# Refining a minibinder against a cyclic nucleotide-binding domain protein

The target was a cyclic nucleotide-binding domain-containing protein from Pseudomonadota, possibly represented here by a single domain.

Target sequence: MRAPFLTTEILRDAPRQSFQAGDRVILCGQPTDRAYLVSKGSLINVSTRQVWKAGEVVSLTGFLALEEYIHDIEAVADTTTVLIQRSLFRMASDRENRMTWPLSVCLASAATAVIAS

The site comprised a largely helical stretch near the target's C terminus, together with its N-terminal loop, part of a strand and another helical segment. The binder was a 92-residue miniprotein.

Starting sequence: MVLSSFYVLDPGIFLFDDDGNITVTLYLYDKNGELSRKYEGIAYKDGDDYKAEFKLLYKKDSKLSKKEEKKIEKIVEKAKEKFVKKLKKINQ

This is the structural model for those sequences.
């Protein structure tokens, strides 16, 4: 799990959303104001073919580094996600360590810049 | 031919270990979405500077050319350089 500080307790009241296989979950151009944690099923980046399974945050690098998602994300199977507002994500990461968020954003930004160039 | 120009470097979230070292796992995916390489990054303070080491943990058995291999290594090295620069700036 890439964000272990997103515990069941922290996410207790976060909304859930369900998708059927083939549904578009995230659209290119959509604001990164919320993250999607897969609780059941799997999602795929239709452009890069990267797959996310239960316990994974979809396009975490893009969520951290960008103002908008840059790829369409589709459900491969019937999928449930937890929707995590950016403020909640940051609060949870700050409880882990005050440096977690700025360092993670920095590395995500560096990864994005290298790929784009 | 630039068929592998669409590599995705997907870093994890930074974790602090019991000794105060900063660790991260980096994942490099190829154009087919398959995991190509996995690195364990560790950052530690060395005097007034931060140093980082990225240890290769996994490399997919692939038919990449030497040019492609060097391109991948350059991507990872650039990410490391930017990471170290940010660590220094934050710690000032």

Each round applied one or two replacements to the running best, and every replacement refers to a binder position. All structures and outcomes were computed with a structural model, so they are plausible predictions that no measurement has verified.

## Round 1: I75A+I90L

Both isoleucines lay in the binder's helix. The starting design could not be placed reliably on the target, so their contacts were unknown. The I75A+I90L variant's predicted affinity rose far above the running best, and both replacements were kept.

L90 rested against target M99, P102 and L103 and made a backbone hydrogen bond to target R98, while A75 had no consistent partner. Leucine may have fitted better, or the smaller alanine may have let the helix approach, but the round could not separate these effects.

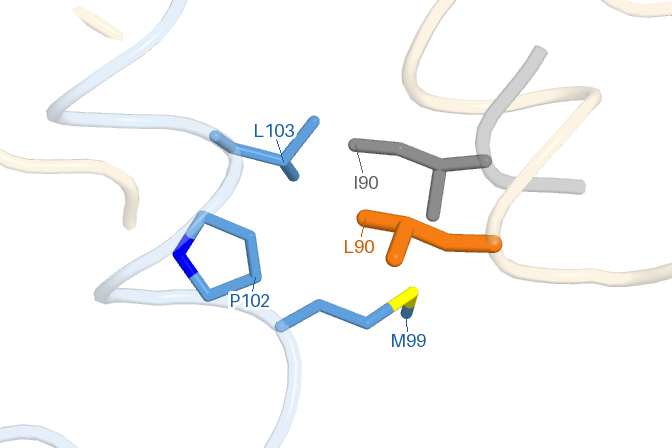
I90L beside target M99, P102 and L103, with the old side chain gray, the new one orange and target residues blue. Only one of the repeated predictions is pictured each time, with dashes for its possible hydrogen bonds; a bond that most other predictions lack is treated as absent in the text.

## Round 2: F14P

F14, in a binder loop, lay against target L103, S104 and L107. Benchmarked against the running best, the F14P variant ranked far higher for predicted binding and was carried forward.

P14 retained target L103 and S104. Binder F83 gained target L107 as binder L26 lost it, and binder Y27 reached target M1. Target R2 lost its salt bridge to binder D10 and its contact with binder I13. Compact, rigid proline may have steadied the loop and left room for F83.

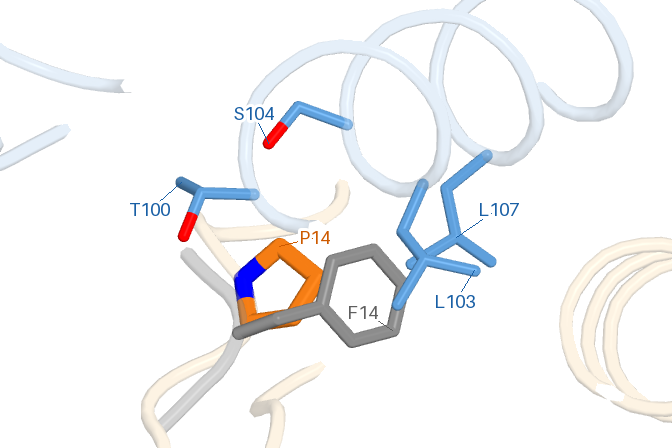
F14P beside target T100, L103, S104 and L107.

## Round 3: I13A+N32Q

Both positions lay in loops, where I13 contacted target F5 and L60, and N32 grazed target T48 and R49. With I13A+N32Q applied, binding to the target was predicted to be reduced, and the pair was dropped.

A13 made only faint contacts, Q32 remained peripheral, and binder P14 lost target L103. Removing hydrophobic bulk at position 13 was the likelier cause, although it was not tested alone.

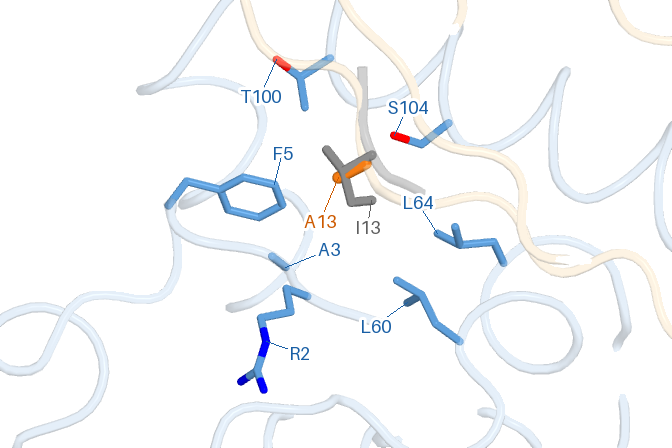
I13A with target residues including R2, A3, F5 and L60.

## Round 4: P11I

P11, in the binder's first strand, sat against target L107 and A111. Taken on its own, P11I appeared binding-neutral in the model, so proline stayed.

I11 contacted target L107 and A108 and made a backbone hydrogen bond to target T61. Binder D10 and I13 re-engaged target R2, but binder F16 lost target T100 and binder Y27 lost target M1. The gains and losses may have cancelled.

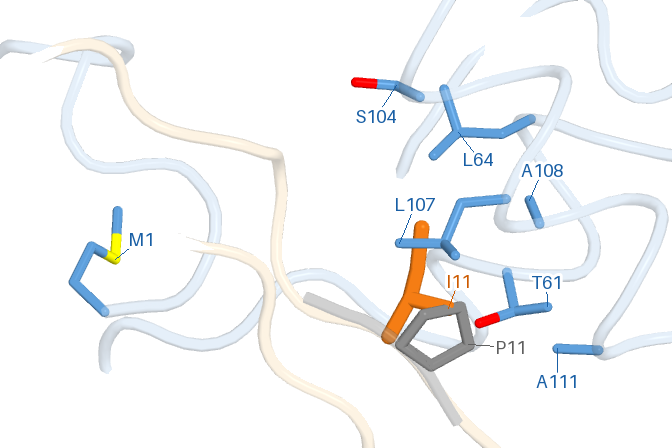
P11I with target residues including T61, L107, A108 and A111.

## Round 5: P11H+G12L

Next to P11, which met target L107 and A111, loop residue G12 brushed target M1 and L107. As long as P11H+G12L was included, the binder was expected to underperform the running best. The pair was discarded.

H11 touched target L107 and A108, hydrogen-bonding to the latter's backbone, and L12 met target R2. Burying polar histidine may have been costly, or the loop may have needed glycine's backbone freedom.

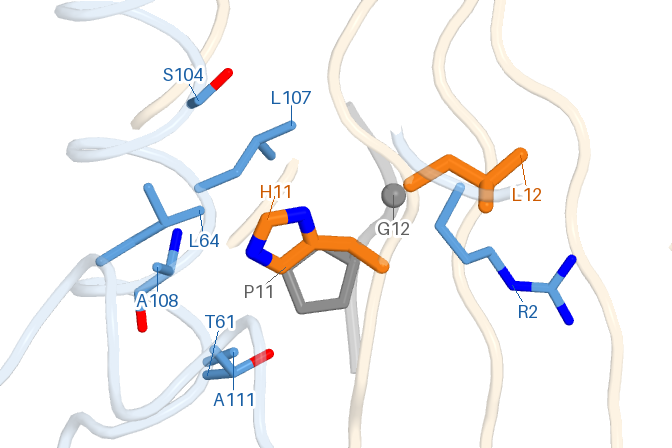
P11H+G12L with target residues including R2, L107, A108 and A111.

## Round 6: Y7Q+K31V

These loop residues lay at the interface's edge, Y7 skimming target I115 and K31 skimming target T48 and R49. When the binder took on Y7Q+K31V, the computed result was essentially no change in binding, and neither replacement was retained.

Q7 leaned on target T48 and hydrogen-bonded to its backbone, while V31 stayed marginal. A hydrogen bond at the rim often just replaces one to water, which might explain the lack of benefit.

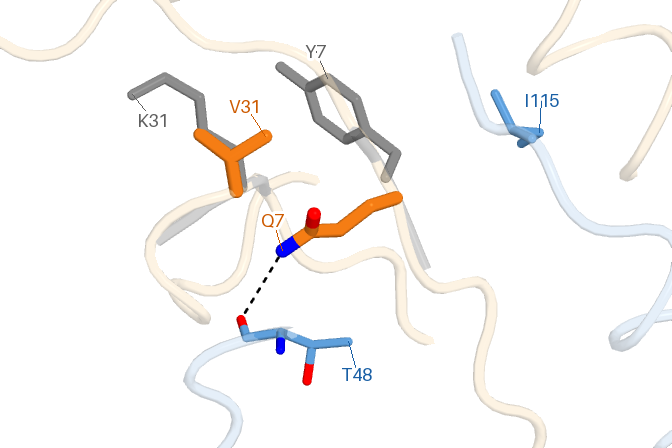
Y7Q+K31V with target T48 and I115.

## Round 7: I13S+P14F

In the binder's loop, I13 contacted target F5 and L60, and P14 contacted target L103 and S104. The I13S+P14F variant's predicted affinity sank far below the running best, and it was rejected.

The binder shifted on the target. S13 had no lasting contact, although F14 touched target T100, L103, S104 and L107. The binder's first strand lost contacts with target T48, Q50 and A111. Round 2 suggested that restoring phenylalanine was harmful, and a small polar residue at position 13 may have compounded the loss.

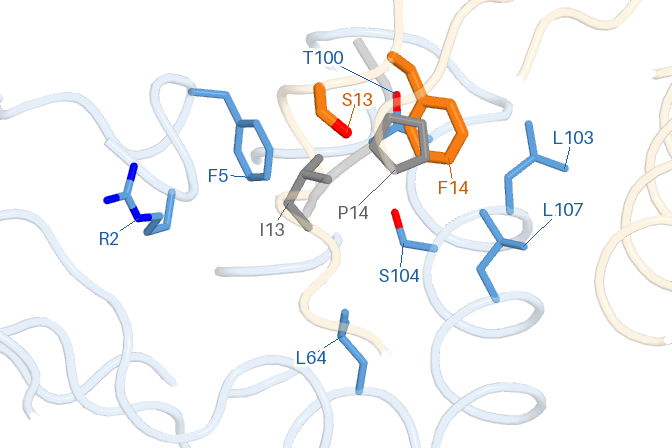
I13S+P14F with target residues including F5, L103, S104 and L107.

## Round 8: V8T+A79I

V8, in the first strand, rested on target T48, while A79, in the helix, scarcely reached target L107 and A110. Against the running best, the V8T+A79I variant ranked higher for modelled binding, and both replacements were adopted.

I79 fitted against target A110 and A111, whereas T8 only grazed target T48 and Q50. Binder L9 gained target I115 and binder K78 gained target V114, though binder L87 lost target M99. Isoleucine plausibly filled space above the two small alanines, but a contribution from V8T could not be excluded.

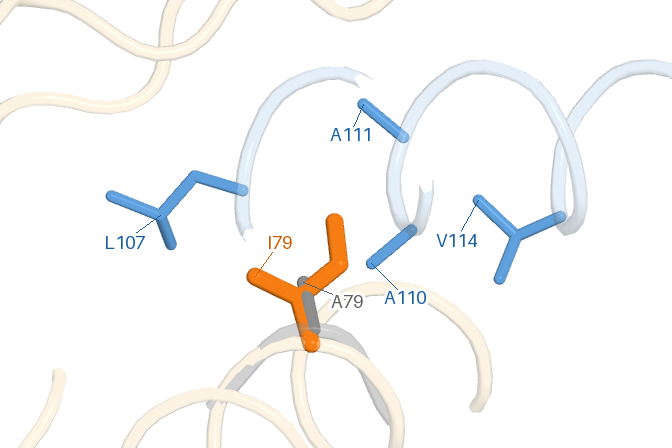
A79I beside target L107, A110, A111 and V114.

## Round 9: K86A

Helix residue K86 lay across target P102, L103 and C106. With K86A applied, predicted binding was roughly maintained, and the running best stood.

A86 kept only target C106, suggesting that lysine's additional contacts offered little net benefit.

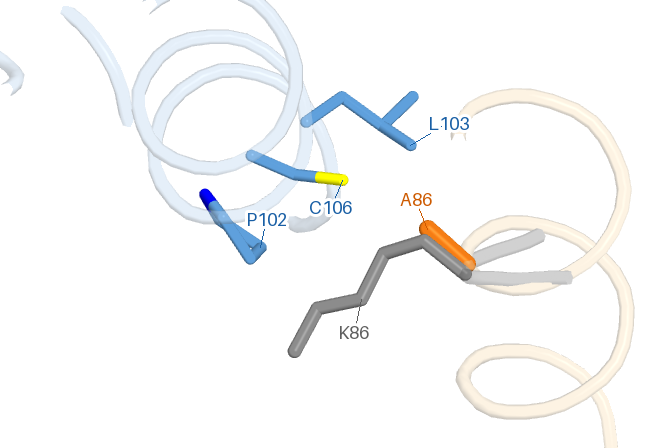
K86A beside target P102, L103 and C106.

## Round 10: L87F

L87, also in the helix, touched target L103. By itself, L87F appeared to leave modelled binding about the same, and it was not kept.

F87 contacted target M99 instead, apparently trading one hydrophobic contact for another of similar value.

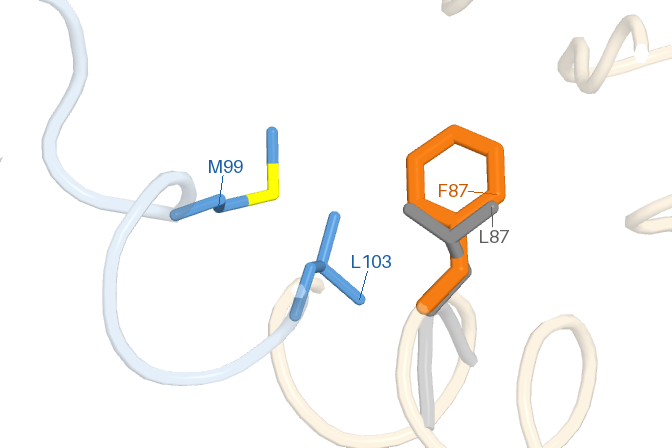
L87F beside target M99 and L103.

## Round 11: D10Y+L87Q

D10, in the first strand, hydrogen-bonded to target Q50 and T61, and L87 met target L103. With D10Y+L87Q included, the binder was predicted to fall short of the running best, so both were set aside.

Y10 touched target M1, Q50 and T61 but hydrogen-bonded only to Q50. Q87 hardly reached the target, and binder L9 lost target A111 and I115. Bulky tyrosine may have displaced the strand, or polar glutamine may have suited the hydrophobic patch poorly.

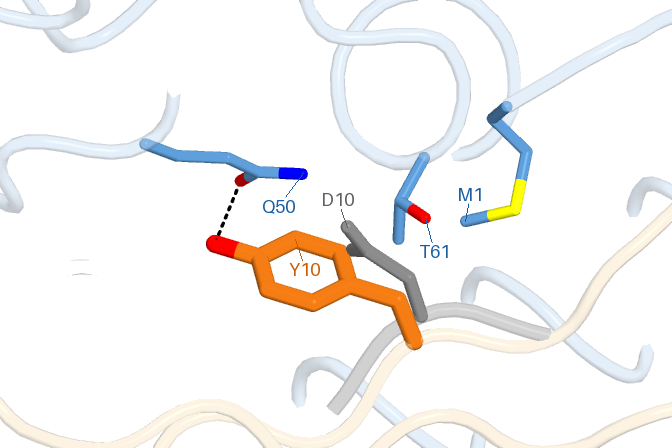
D10Y beside target M1, Q50 and T61.

## Round 12: I13L

Loop residue I13 now nestled against target A3, F5 and L60. Giving the binder I13L produced no appreciable change in computed binding, and isoleucine remained.

L13 held the same three partners, although binder P14 lost a contact with target L107. This patch seemed to accept either branching pattern in a hydrophobic side chain of this size.

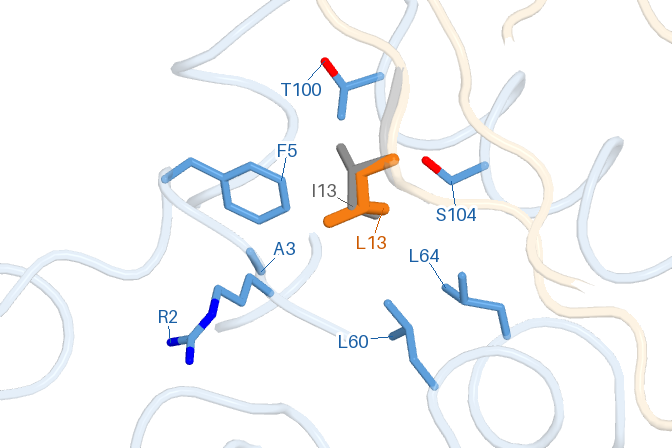
I13L with target residues including A3, F5 and L60.

## Round 13: G33Y+F83L

Loop residue G33 shared a backbone-to-backbone hydrogen bond with target T48, and helix residue F83 pressed on target L103 and L107. The G33Y+F83L variant's modelled affinity fell far below the running best, and the pair was dropped.

Y33 exchanged that backbone bond for packing and a hydrogen bond with target Q50. Binder D10 lost its own bond to target Q50, and binder L9 lost target A111 and I115. L83 kept both target leucines. Tyrosine may have disrupted the polar contacts, or leucine may have filled less space than phenylalanine; neither was tested alone.

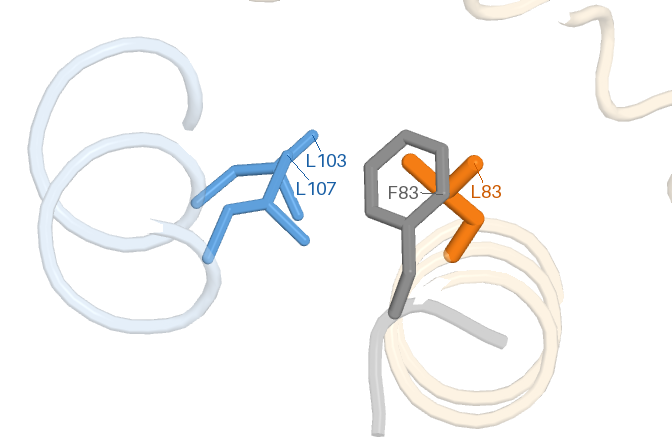
F83L beside target L103 and L107.

## Round 14: V2I+K86R

V2, in the binder's N-terminal loop, had no regular partner, while K86 spanned target P102, L103 and C106. Benchmarked against the running best, the V2I+K86R variant ranked about equally for predicted binding and was not adopted.

I2 brushed target I115, R86 retained target L103 and C106, and binder L87 regained target M99. As in round 9, position 86 seemed tolerant.

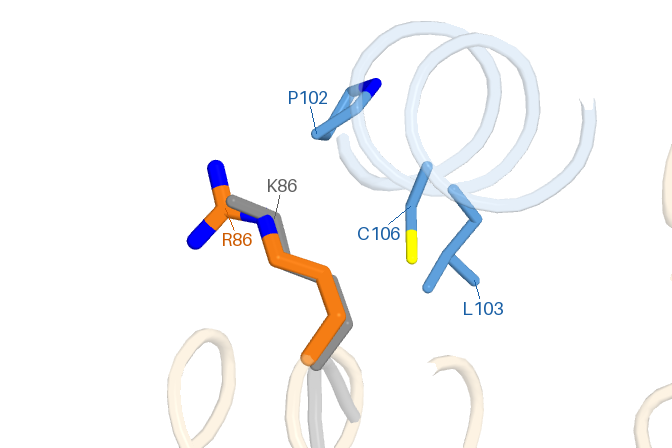
K86R beside target P102, L103 and C106.

## Round 15: L90I

L90, near the helix's end, contacted target M99, P102 and L103 and made a backbone hydrogen bond to target R98. With L90I applied, binding was predicted to be largely maintained, and leucine stayed.

I90 kept the three packing partners but lost the hydrogen bond. This neutral reversal hinted that I75A had mattered more in round 1, although the binder had since changed elsewhere.

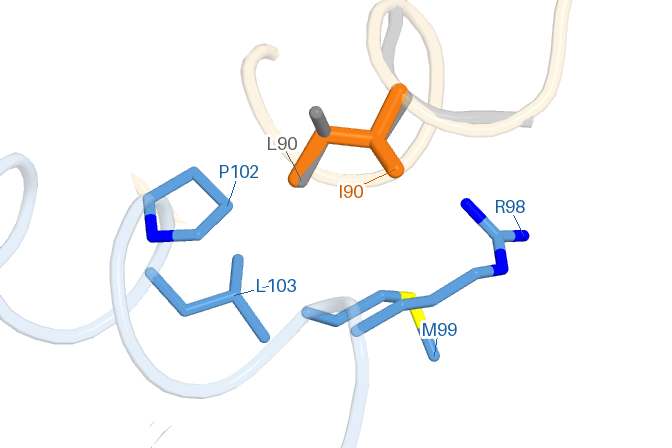
L90I beside target R98, M99, P102 and L103.

## Round 16: I13A+K78Q

I13 lay against target A3, F5 and L60, and helix residue K78 against target V114. Taken as a pair, I13A+K78Q appeared to disfavor binding in the model and was rejected.

Q78 still met target V114, but A13 made only glancing contacts, and binder P14 lost target L103 and L107. The resemblance to round 3 suggested that a large residue at position 13 helped seat the loop.

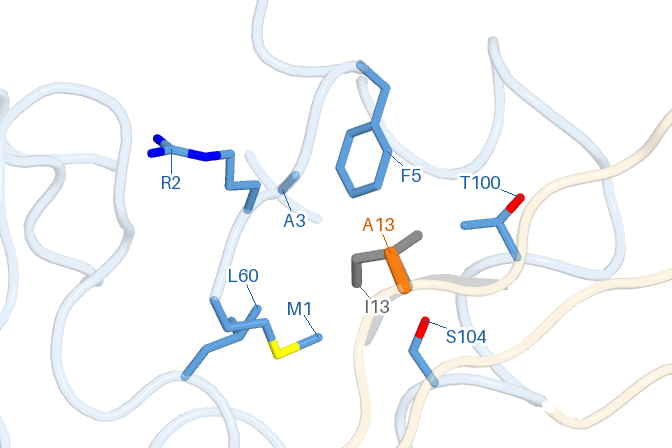
I13A with target residues including R2, F5, L60 and S104.

## The final design and what the target favored

The overall best design carried V8T+F14P+I75A+A79I+I90L. It ranked far above the start for predicted binding, and its interface was modelled with confidence.

Final sequence: MVLSSFYTLDPGIPLFDDDGNITVTLYLYDKNGELSRKYEGIAYKDGDDYKAEFKLLYKKDSKLSKKEEKKIEKAVEKIKEKFVKKLKKLNQ

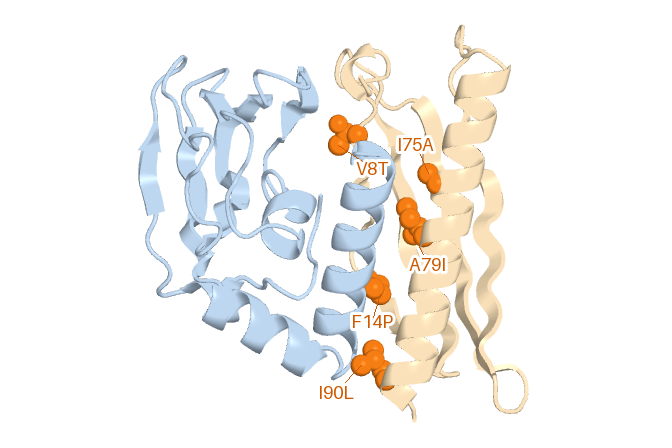
The final complex, with the target pale blue, the binder pale orange and side chains that differ from the start as orange spheres.

The predictions favored hydrophobic coverage of the target's helical surface from M99 to I115. Binder I79, F83, L87 and L90 supplied it from the helix, supported by binder L9, P11, P14 and F16. Size seemed to matter: the better designs had small alanine at binder position 75, facing target V114, and larger isoleucine at 79, facing two target alanines. Proline over phenylalanine at binder position 14 was the clearest single preference. Either isoleucine or leucine served at binder positions 13 and 90, and position 86 was permissive.

At the polar edge, the favored designs kept binder D10 bonded to target Q50 and T61, and binder G33 to target T48. The changes to avoid, all inferred from paired replacements, were small residues at binder position 13, bulky ones at 10, 12 or 33, polar ones at 11 or 87, and a smaller one at 83. Additional hydrogen bonds did not reliably improve predicted binding.